Client: The target is a bacterial YdhG-like domain-containing protein: MSETNQCESLEAYFNAQPEKTKQALLKLKECNLEVIPNTTELFNYNIPAYTLVEEGKREQQIMIAGYENHVGFYPNSTTIEKFKTELNGNKTGKGTVQFPLDKPLPKELIIKMIKFRLELLNTTKT

The starting binder is a nanobody: QVKLQESGGGLVQPGGSLRLSCASSVPVSSLIRVGWYRQAPGKQRELVAGIYGGRATYYADSVKGRFTISRDDAKNTVFLQMNSLTTEDTAVYYCNADIFSDGDLYDYWGQGTQVTVSS

The two are predicted to dock like this:
Amino acid sequence: MSETNQCESLEAYFNAQPEKTKQALLKLKECNLEVIPNTTELFNYNIPAYTLVEEGKREQQIMIAGYENHVGFYPNSTTIEKFKTELNGNKTGKGTVQFPLDKPLPKELIIKMIKFRLELLNTTKT
Amino acid sequence: QVKLQESGGGLVQPGGSLRLSCASSVPVSSLIRVGWYRQAPGKQRELVAGIYGGRATYYADSVKGRFTISRDDAKNTVFLQMNSLTTEDTAVYYCNADIFSDGDLYDYWGQGTQVTVSS
């Protein structure tokens, strides 16, 4: 039995993506690193995740994922609801928004969403 | 809930081919990843092949060059083409998928399909 039989490393995930998807995911990663400087990058359910607090579990993480024609951004349901107006041109669901690969990522909006998510978590822990 | 239904298993001679199907109750294009796993009696379940939502693929070393995973969005199905089969490929093959749905991450397993390679 090989413990490396799983093809689930962060490096492998990014390198396997088509080039446009990879570049969009790297930009999403950069947005998280900009807002959360002490974040830990994890690989949960075969996608990258970024902790909002030290040793944060799934509900204290932001996740991103690559698809054929978009990238997925998963900041949580409260964050998606908060920015619903600004996200009106994007496909959204509970806790998720899609950013098409044929348009520039809205970096300033994404950063605002990550900041809100981080502030929301800190406020609810008092 | 996501339901996964495997099919295409059966009995085949060494050197033969089989094509497995994993039909999904949700669009396969909405899945983060679909993977094929297999389990022989008395052994641990092991990864065989997978395909990400962006269509990037990956394979276990033991099947590279013999197996091909693909996704057909119109049929809402992921396929595993298995060529040059040997008795070591005998196992129950399972489809597994990851999805972000209803605010969280979930994974789902199919029921499995038996592949038997014997003379």

Where do they meet?

Consultant: Numbering each chain sequentially, without an antibody scheme, the binder's CDR3 lies against target Y45, I47, R58, M63, Y74 and K94 to T96. CDR2 meets target Y13, A16 and E68, and CDR1 touches N46 and I47. Every structure and outcome here is computed, and none is measured.

Client: Binder F100, in CDR3, rests on target Y74, G95 and T96. How would F100→Y change predicted engagement?

Consultant: It weakens it. Tyrosine keeps those contacts and hydrogen-bonds to the G95 backbone, but that may not repay the cost of partly burying a hydroxyl. The starting sequence remains the working design.

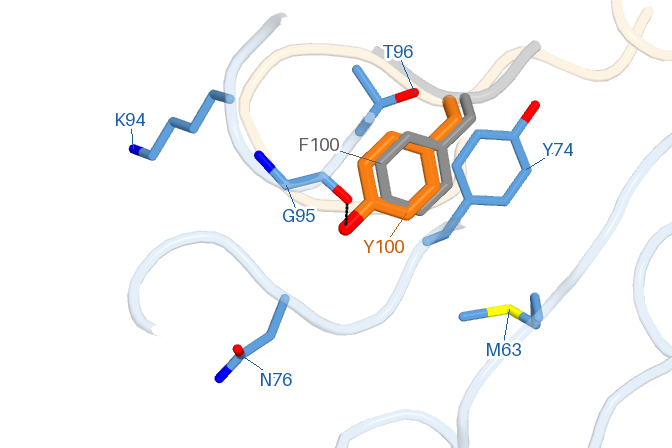
F100→Y near target Y74, G95 and T96, with the old side chain gray, the new one orange and target residues blue. The close-ups each come from a single predicted structure, whose polar contacts are dashed; only those that persist from model to model count as bonds in the text.

Client: Binder R55, in CDR2, lies along target E68 and forms a salt bridge with it. Is predicted binding up, down or flat after R55→Y?

Consultant: Far down, with no reliable placement for the binder. Losing the positive partner for E68 is the likely cause, so R55 stays.

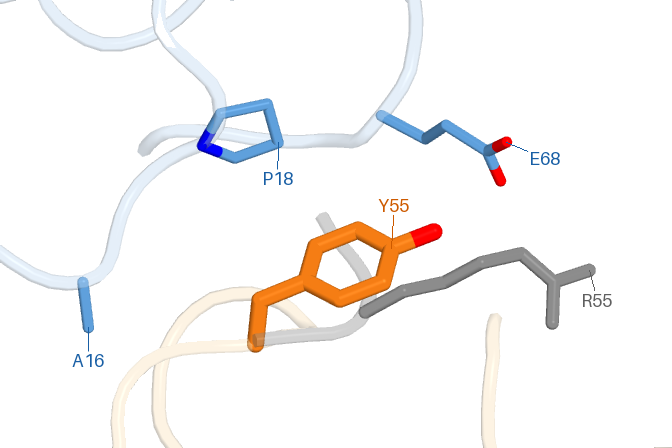
R55→Y near target A16, P18 and E68.

Client: Binder D104, in CDR3, makes a salt bridge with target R58. In which direction does D104→E push predicted binding?

Consultant: Sharply downward. Glutamate only grazes R58, and the binder also loses the D102 bridge to target K94 and the L105 contact with target I47. CDR2 gains hydrogen bonds to the target's N46 and G66 backbones, without making up the loss. The charge is unchanged, so the extra length probably misfits. We keep aspartate.

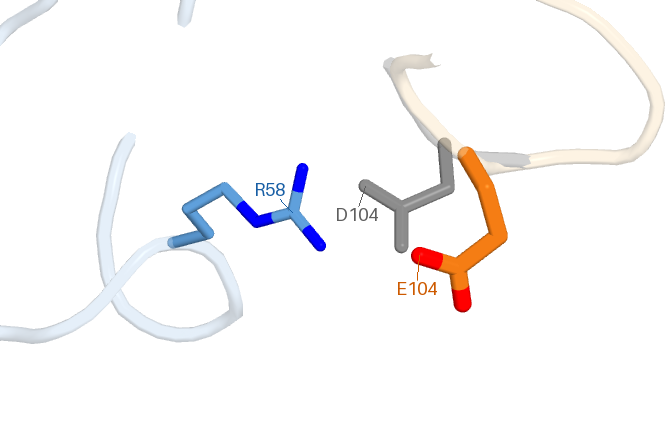
D104→E beside target R58.

Client: Back at binder F100, against target Y74, G95 and T96, is the F100→K variant expected to bind less or more avidly than the working design?

Consultant: Far less avidly, and no trustworthy pose emerges. Lysine replaces the ring with a charge near target K94. Together with the tyrosine result, that suggests a preference for a nonpolar group, and F100 stays.

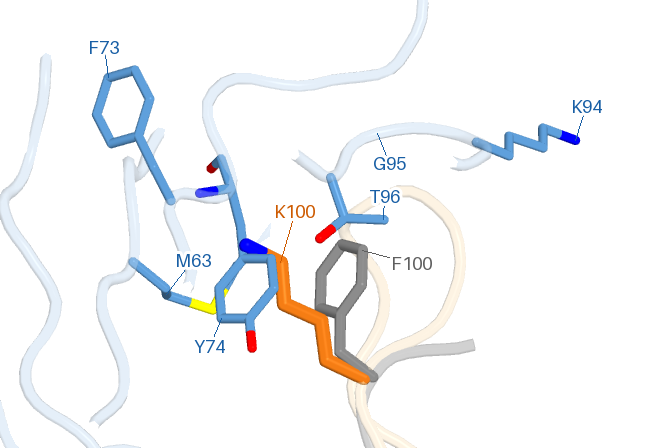
F100→K, overlaid on the earlier pose, near target M63, Y74 and K94.

Client: Binder G53, in CDR2, shares a backbone hydrogen bond with target E68. With G53→K, is modelled binding tightened or loosened?

Consultant: Greatly loosened, by the look of it, and the arrangement is uncertain. Such close backbone contact may leave no room for a side chain, even one whose charge complements E68. Glycine stays.

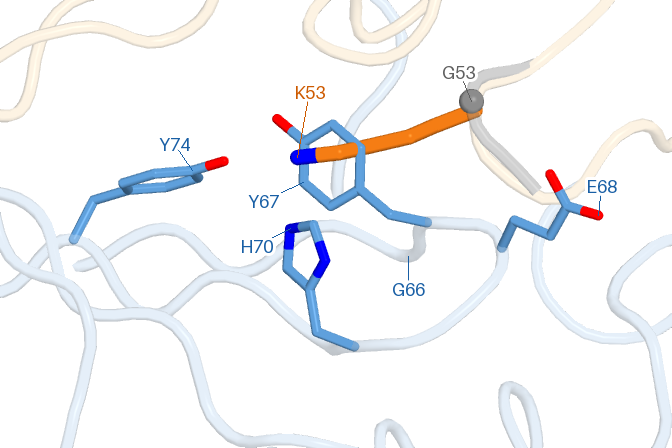
G53→K, overlaid on the earlier pose, near target G66, Y67 and E68.

Client: Binder G54 just brushes target P18, G66, Y67 and E68. Can you tell me whether G54→T improves or worsens predicted binding?

Consultant: It worsens it greatly and is dropped. There is no dependable pose to inspect, but threonine's branch next to the backbone may crowd or strain this turn.

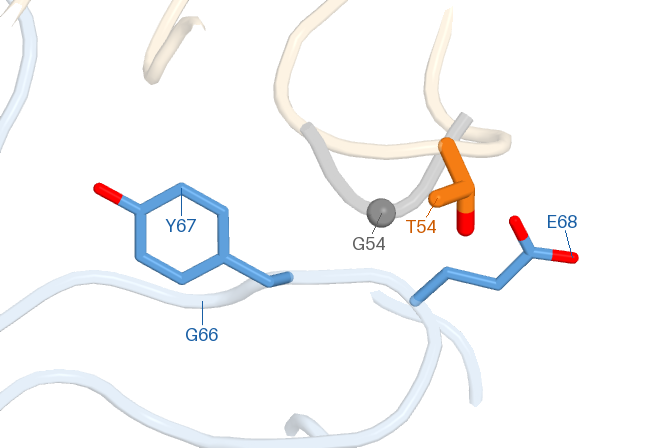
G54→T, overlaid on the earlier pose, near target G66, Y67 and E68.

Client: Binder A56, also in CDR2, sits against target A16. How would A56→I change engagement?

Consultant: It is predicted to weaken it severely, leaving no convincing complex. Alanine against alanine suggests a close approach to the target helix that isoleucine would obstruct. A56 stays.

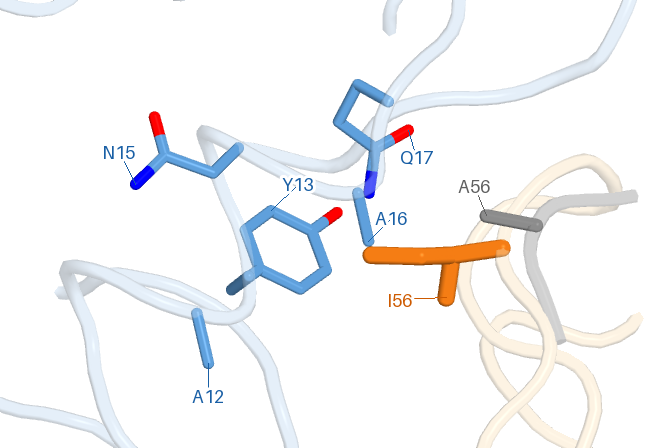
A56→I, overlaid on the earlier pose, near target Y13, A16 and Q17.

Client: Binder Y52, in CDR2, leans on target Y13. Up, down or flat after Y52→L?

Consultant: Up, in the prediction. Leucine still contacts Y13, so the contacts alone don't explain it; perhaps a smaller nonpolar group fits more comfortably. Y52→L enters the working design.

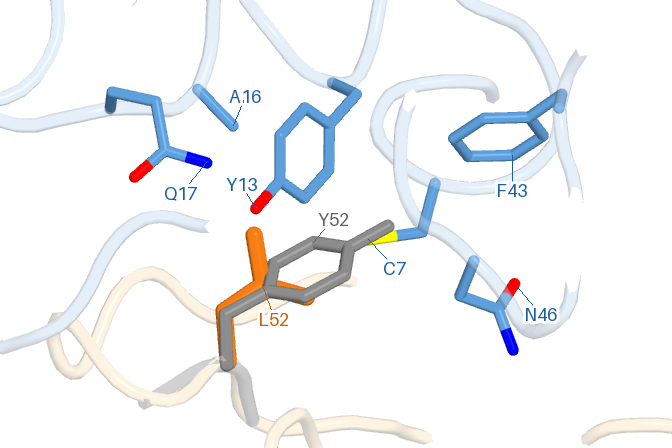
Y52→L near target Y13, A16 and N46.

Client: Binder D98, in CDR3, touches target Y45 and hydrogen-bonds to N46. Which way does D98→N push predicted binding?

Consultant: Upward, and it is carried forward. Asparagine keeps both interactions, and a neutral amide is probably easier to bury than a carboxylate. Elsewhere, binder L47 and Y58 now contact target E8, with Y58 hydrogen-bonding to it, while F100 loses its packing against target G95.

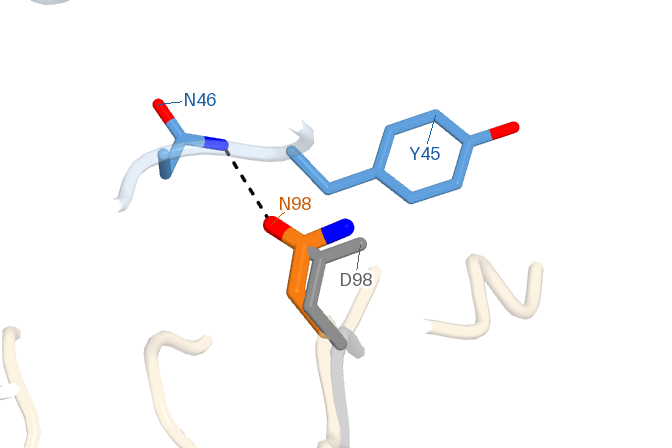
D98→N beside target Y45 and N46.

Client: Binder I32, in CDR1, rests on target I47. Is the I32→S variant expected to bind less or more avidly?

Consultant: About equally avidly. Serine touches target Y67 instead, and binder L105 loses its packing against target R58. The isoleucine contact seems dispensable, but with no gain, I32 stays.

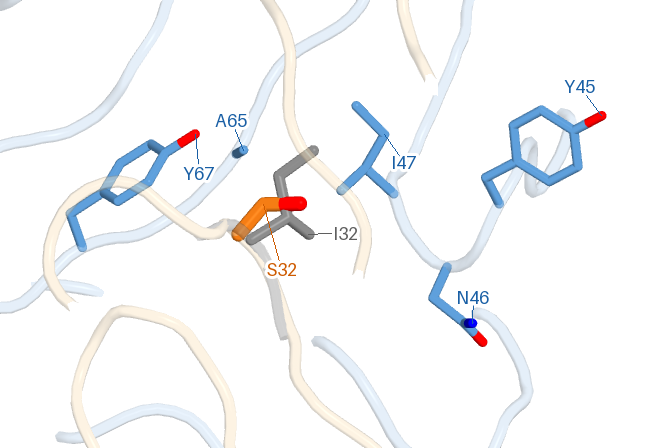
I32→S near target I47 and Y67.

Client: Binder L105, in CDR3, nestles among target N44, Y45, I47, R58 and M63. Does L105→Q tighten or loosen modelled binding?

Consultant: It appears to loosen it. Glutamine still touches Y45 and I47 and hydrogen-bonds to the Y45 backbone, but the pose shifts, and binder Y37, L47 and Y58 lose contacts with target E8. A polar amide probably suits this largely hydrophobic pocket poorly. Leucine stays.

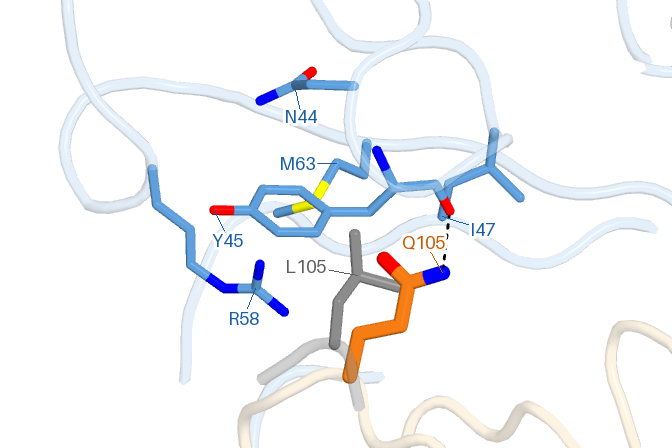
L105→Q among target Y45, I47, R58 and M63.

Client: Binder S30, in CDR1, hardly reaches target Y67. Does S30→K improve or worsen predicted binding?

Consultant: Neither; it looks neutral and isn't kept. Lysine is just as marginal to Y67, probably facing solvent. Meanwhile, binder F100 trades its contact with target M63 for one with G95.

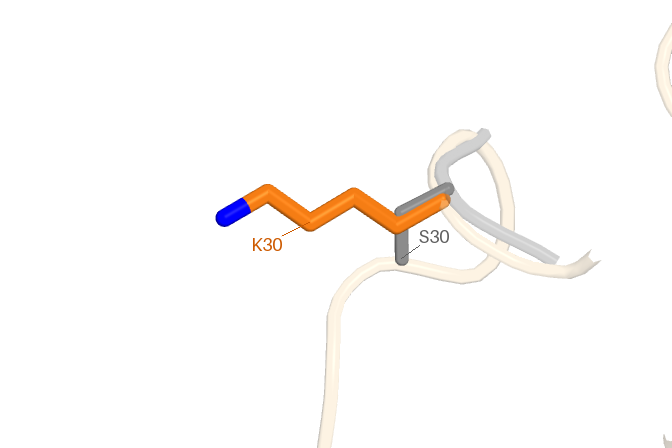
S30→K, with no target residue near enough to draw.

Client: Binder Y106, in CDR3, skims target Y45. How would Y106→F change engagement?

Consultant: It leaves predicted engagement about unchanged. Phenylalanine skims Y45 too, so the hydroxyl seems to contribute little. Y106 remains.

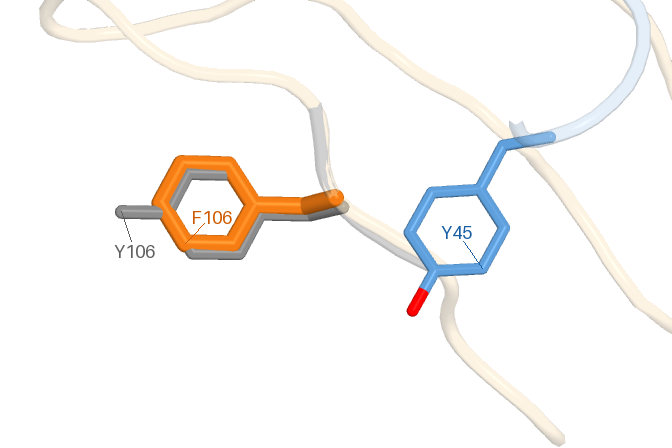
Y106→F beside target Y45.

Client: Binder G54 again, loosely bordered by target P18 and G66 to E68. Is predicted binding up, down or flat after G54→S?

Consultant: Up. Serine hydrogen-bonds to target Q17 and settles against P18 and Y67, although binder L105 loses its contact with target N44. The space seems to accept a small hydroxyl side chain without threonine's extra methyl, though threonine was assessed before the changes at 52 and 98. G54→S joins the working design.

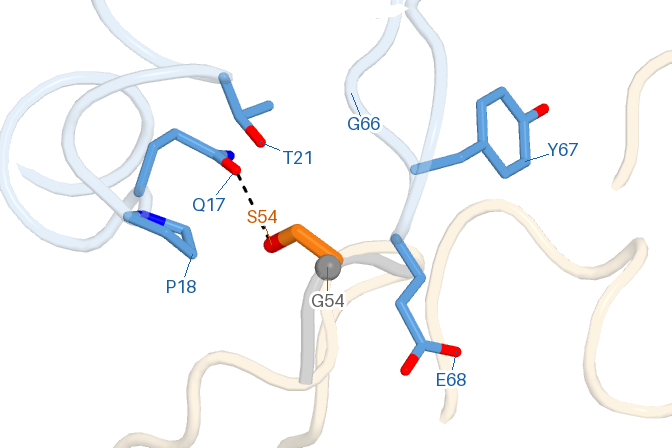
G54→S near target Q17, P18 and Y67.

Client: And binder G53, with its backbone bond to target E68: in which direction does G53→I push predicted binding?

Consultant: Steeply downward. Isoleucine contacts target Y67, as does binder I32, but the backbone bond disappears. So do the salt bridges from binder R71 to target E68 and from binder D102 to target K94. As with lysine, added bulk probably prevents the close approach, so glycine stays.

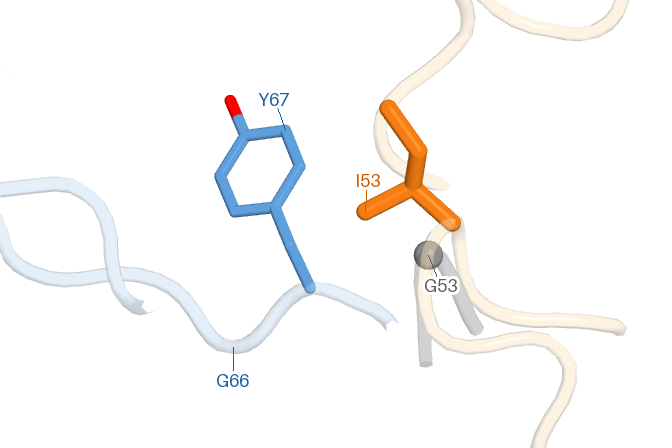
G53→I near target G66 and Y67.

Client: Binder L105 now lies against target Y45, I47, R58 and M63, with a backbone hydrogen bond to R58. Would the L105→M variant bind less or more avidly?

Consultant: About equally avidly, in the prediction. Methionine keeps Y45, I47 and M63, and reaches Y74 while giving up R58. Compared with glutamine, this suggests that nonpolar character matters more than exact shape. We retain leucine.

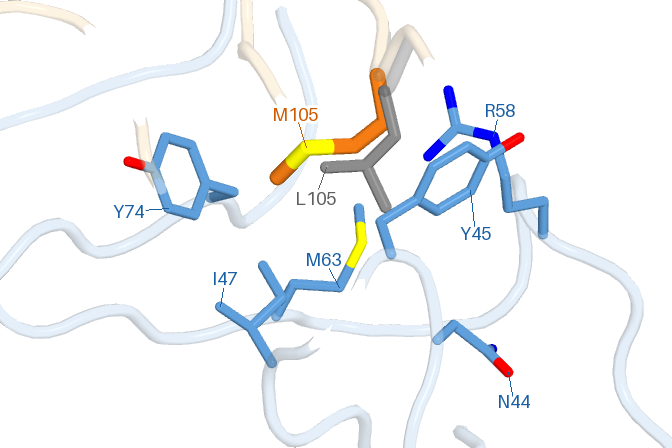
L105→M among target Y45, I47, M63 and Y74.

Client: Binder D102, in CDR3, forms a salt bridge with target K94. With D102→T, is modelled binding tightened or loosened?

Consultant: Seemingly neither, so D102 stays. Threonine scarcely touches K94, which suggests that the bridge adds little, perhaps because it is exposed to water.

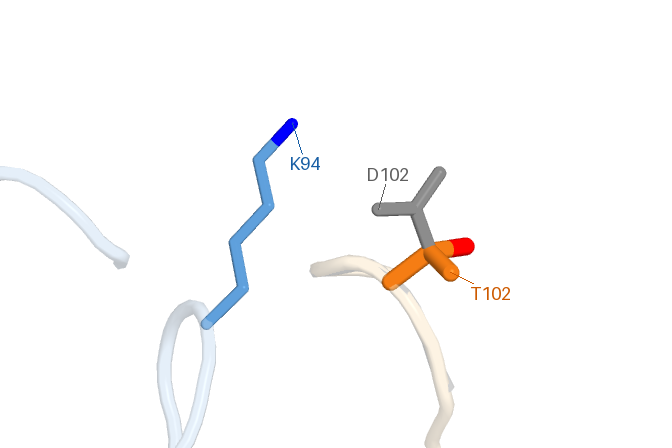
D102→T beside target K94.

Client: Which design comes out best overall?

Consultant: The Y52→L/G54→S/D98→N variant, predicted to bind far better than the start, with a confidently modelled interface: QVKLQESGGGLVQPGGSLRLSCASSVPVSSLIRVGWYRQAPGKQRELVAGILGSRATYYADSVKGRFTISRDDAKNTVFLQMNSLTTEDTAVYYCNANIFSDGDLYDYWGQGTQVTVSS

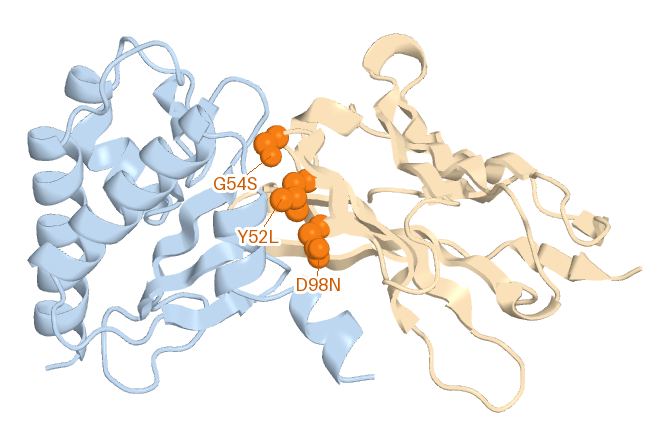
The final complex, with the target pale blue, the binder pale orange and side chains that differ from the start as orange spheres.

Client: What does this target want from a binder?

Consultant: In CDR2, the predictions favor a close fit: leucine at 52 against target Y13, glycine at 53 for the backbone bond to E68, serine at 54 toward Q17, arginine at 55 for the charge of E68, and alanine at 56 against A16.

In CDR3, they favor neutral asparagine at 98 beside target N46, phenylalanine at 100 against Y74, short aspartate at 104 for R58, and leucine or methionine at 105 against Y45, I47 and M63. Binder R33, Y37, L47 and Y58 also engage target E8, though no substitution probes them. Binder positions 30, 32, 102 and 106 tolerate the changes tried.

The predictions argue against bulk at 53 or 56, branching at 54, losing the charge at 55, lengthening the acid at 104, and adding polar groups at 100 or 105, even when they bring a new hydrogen bond.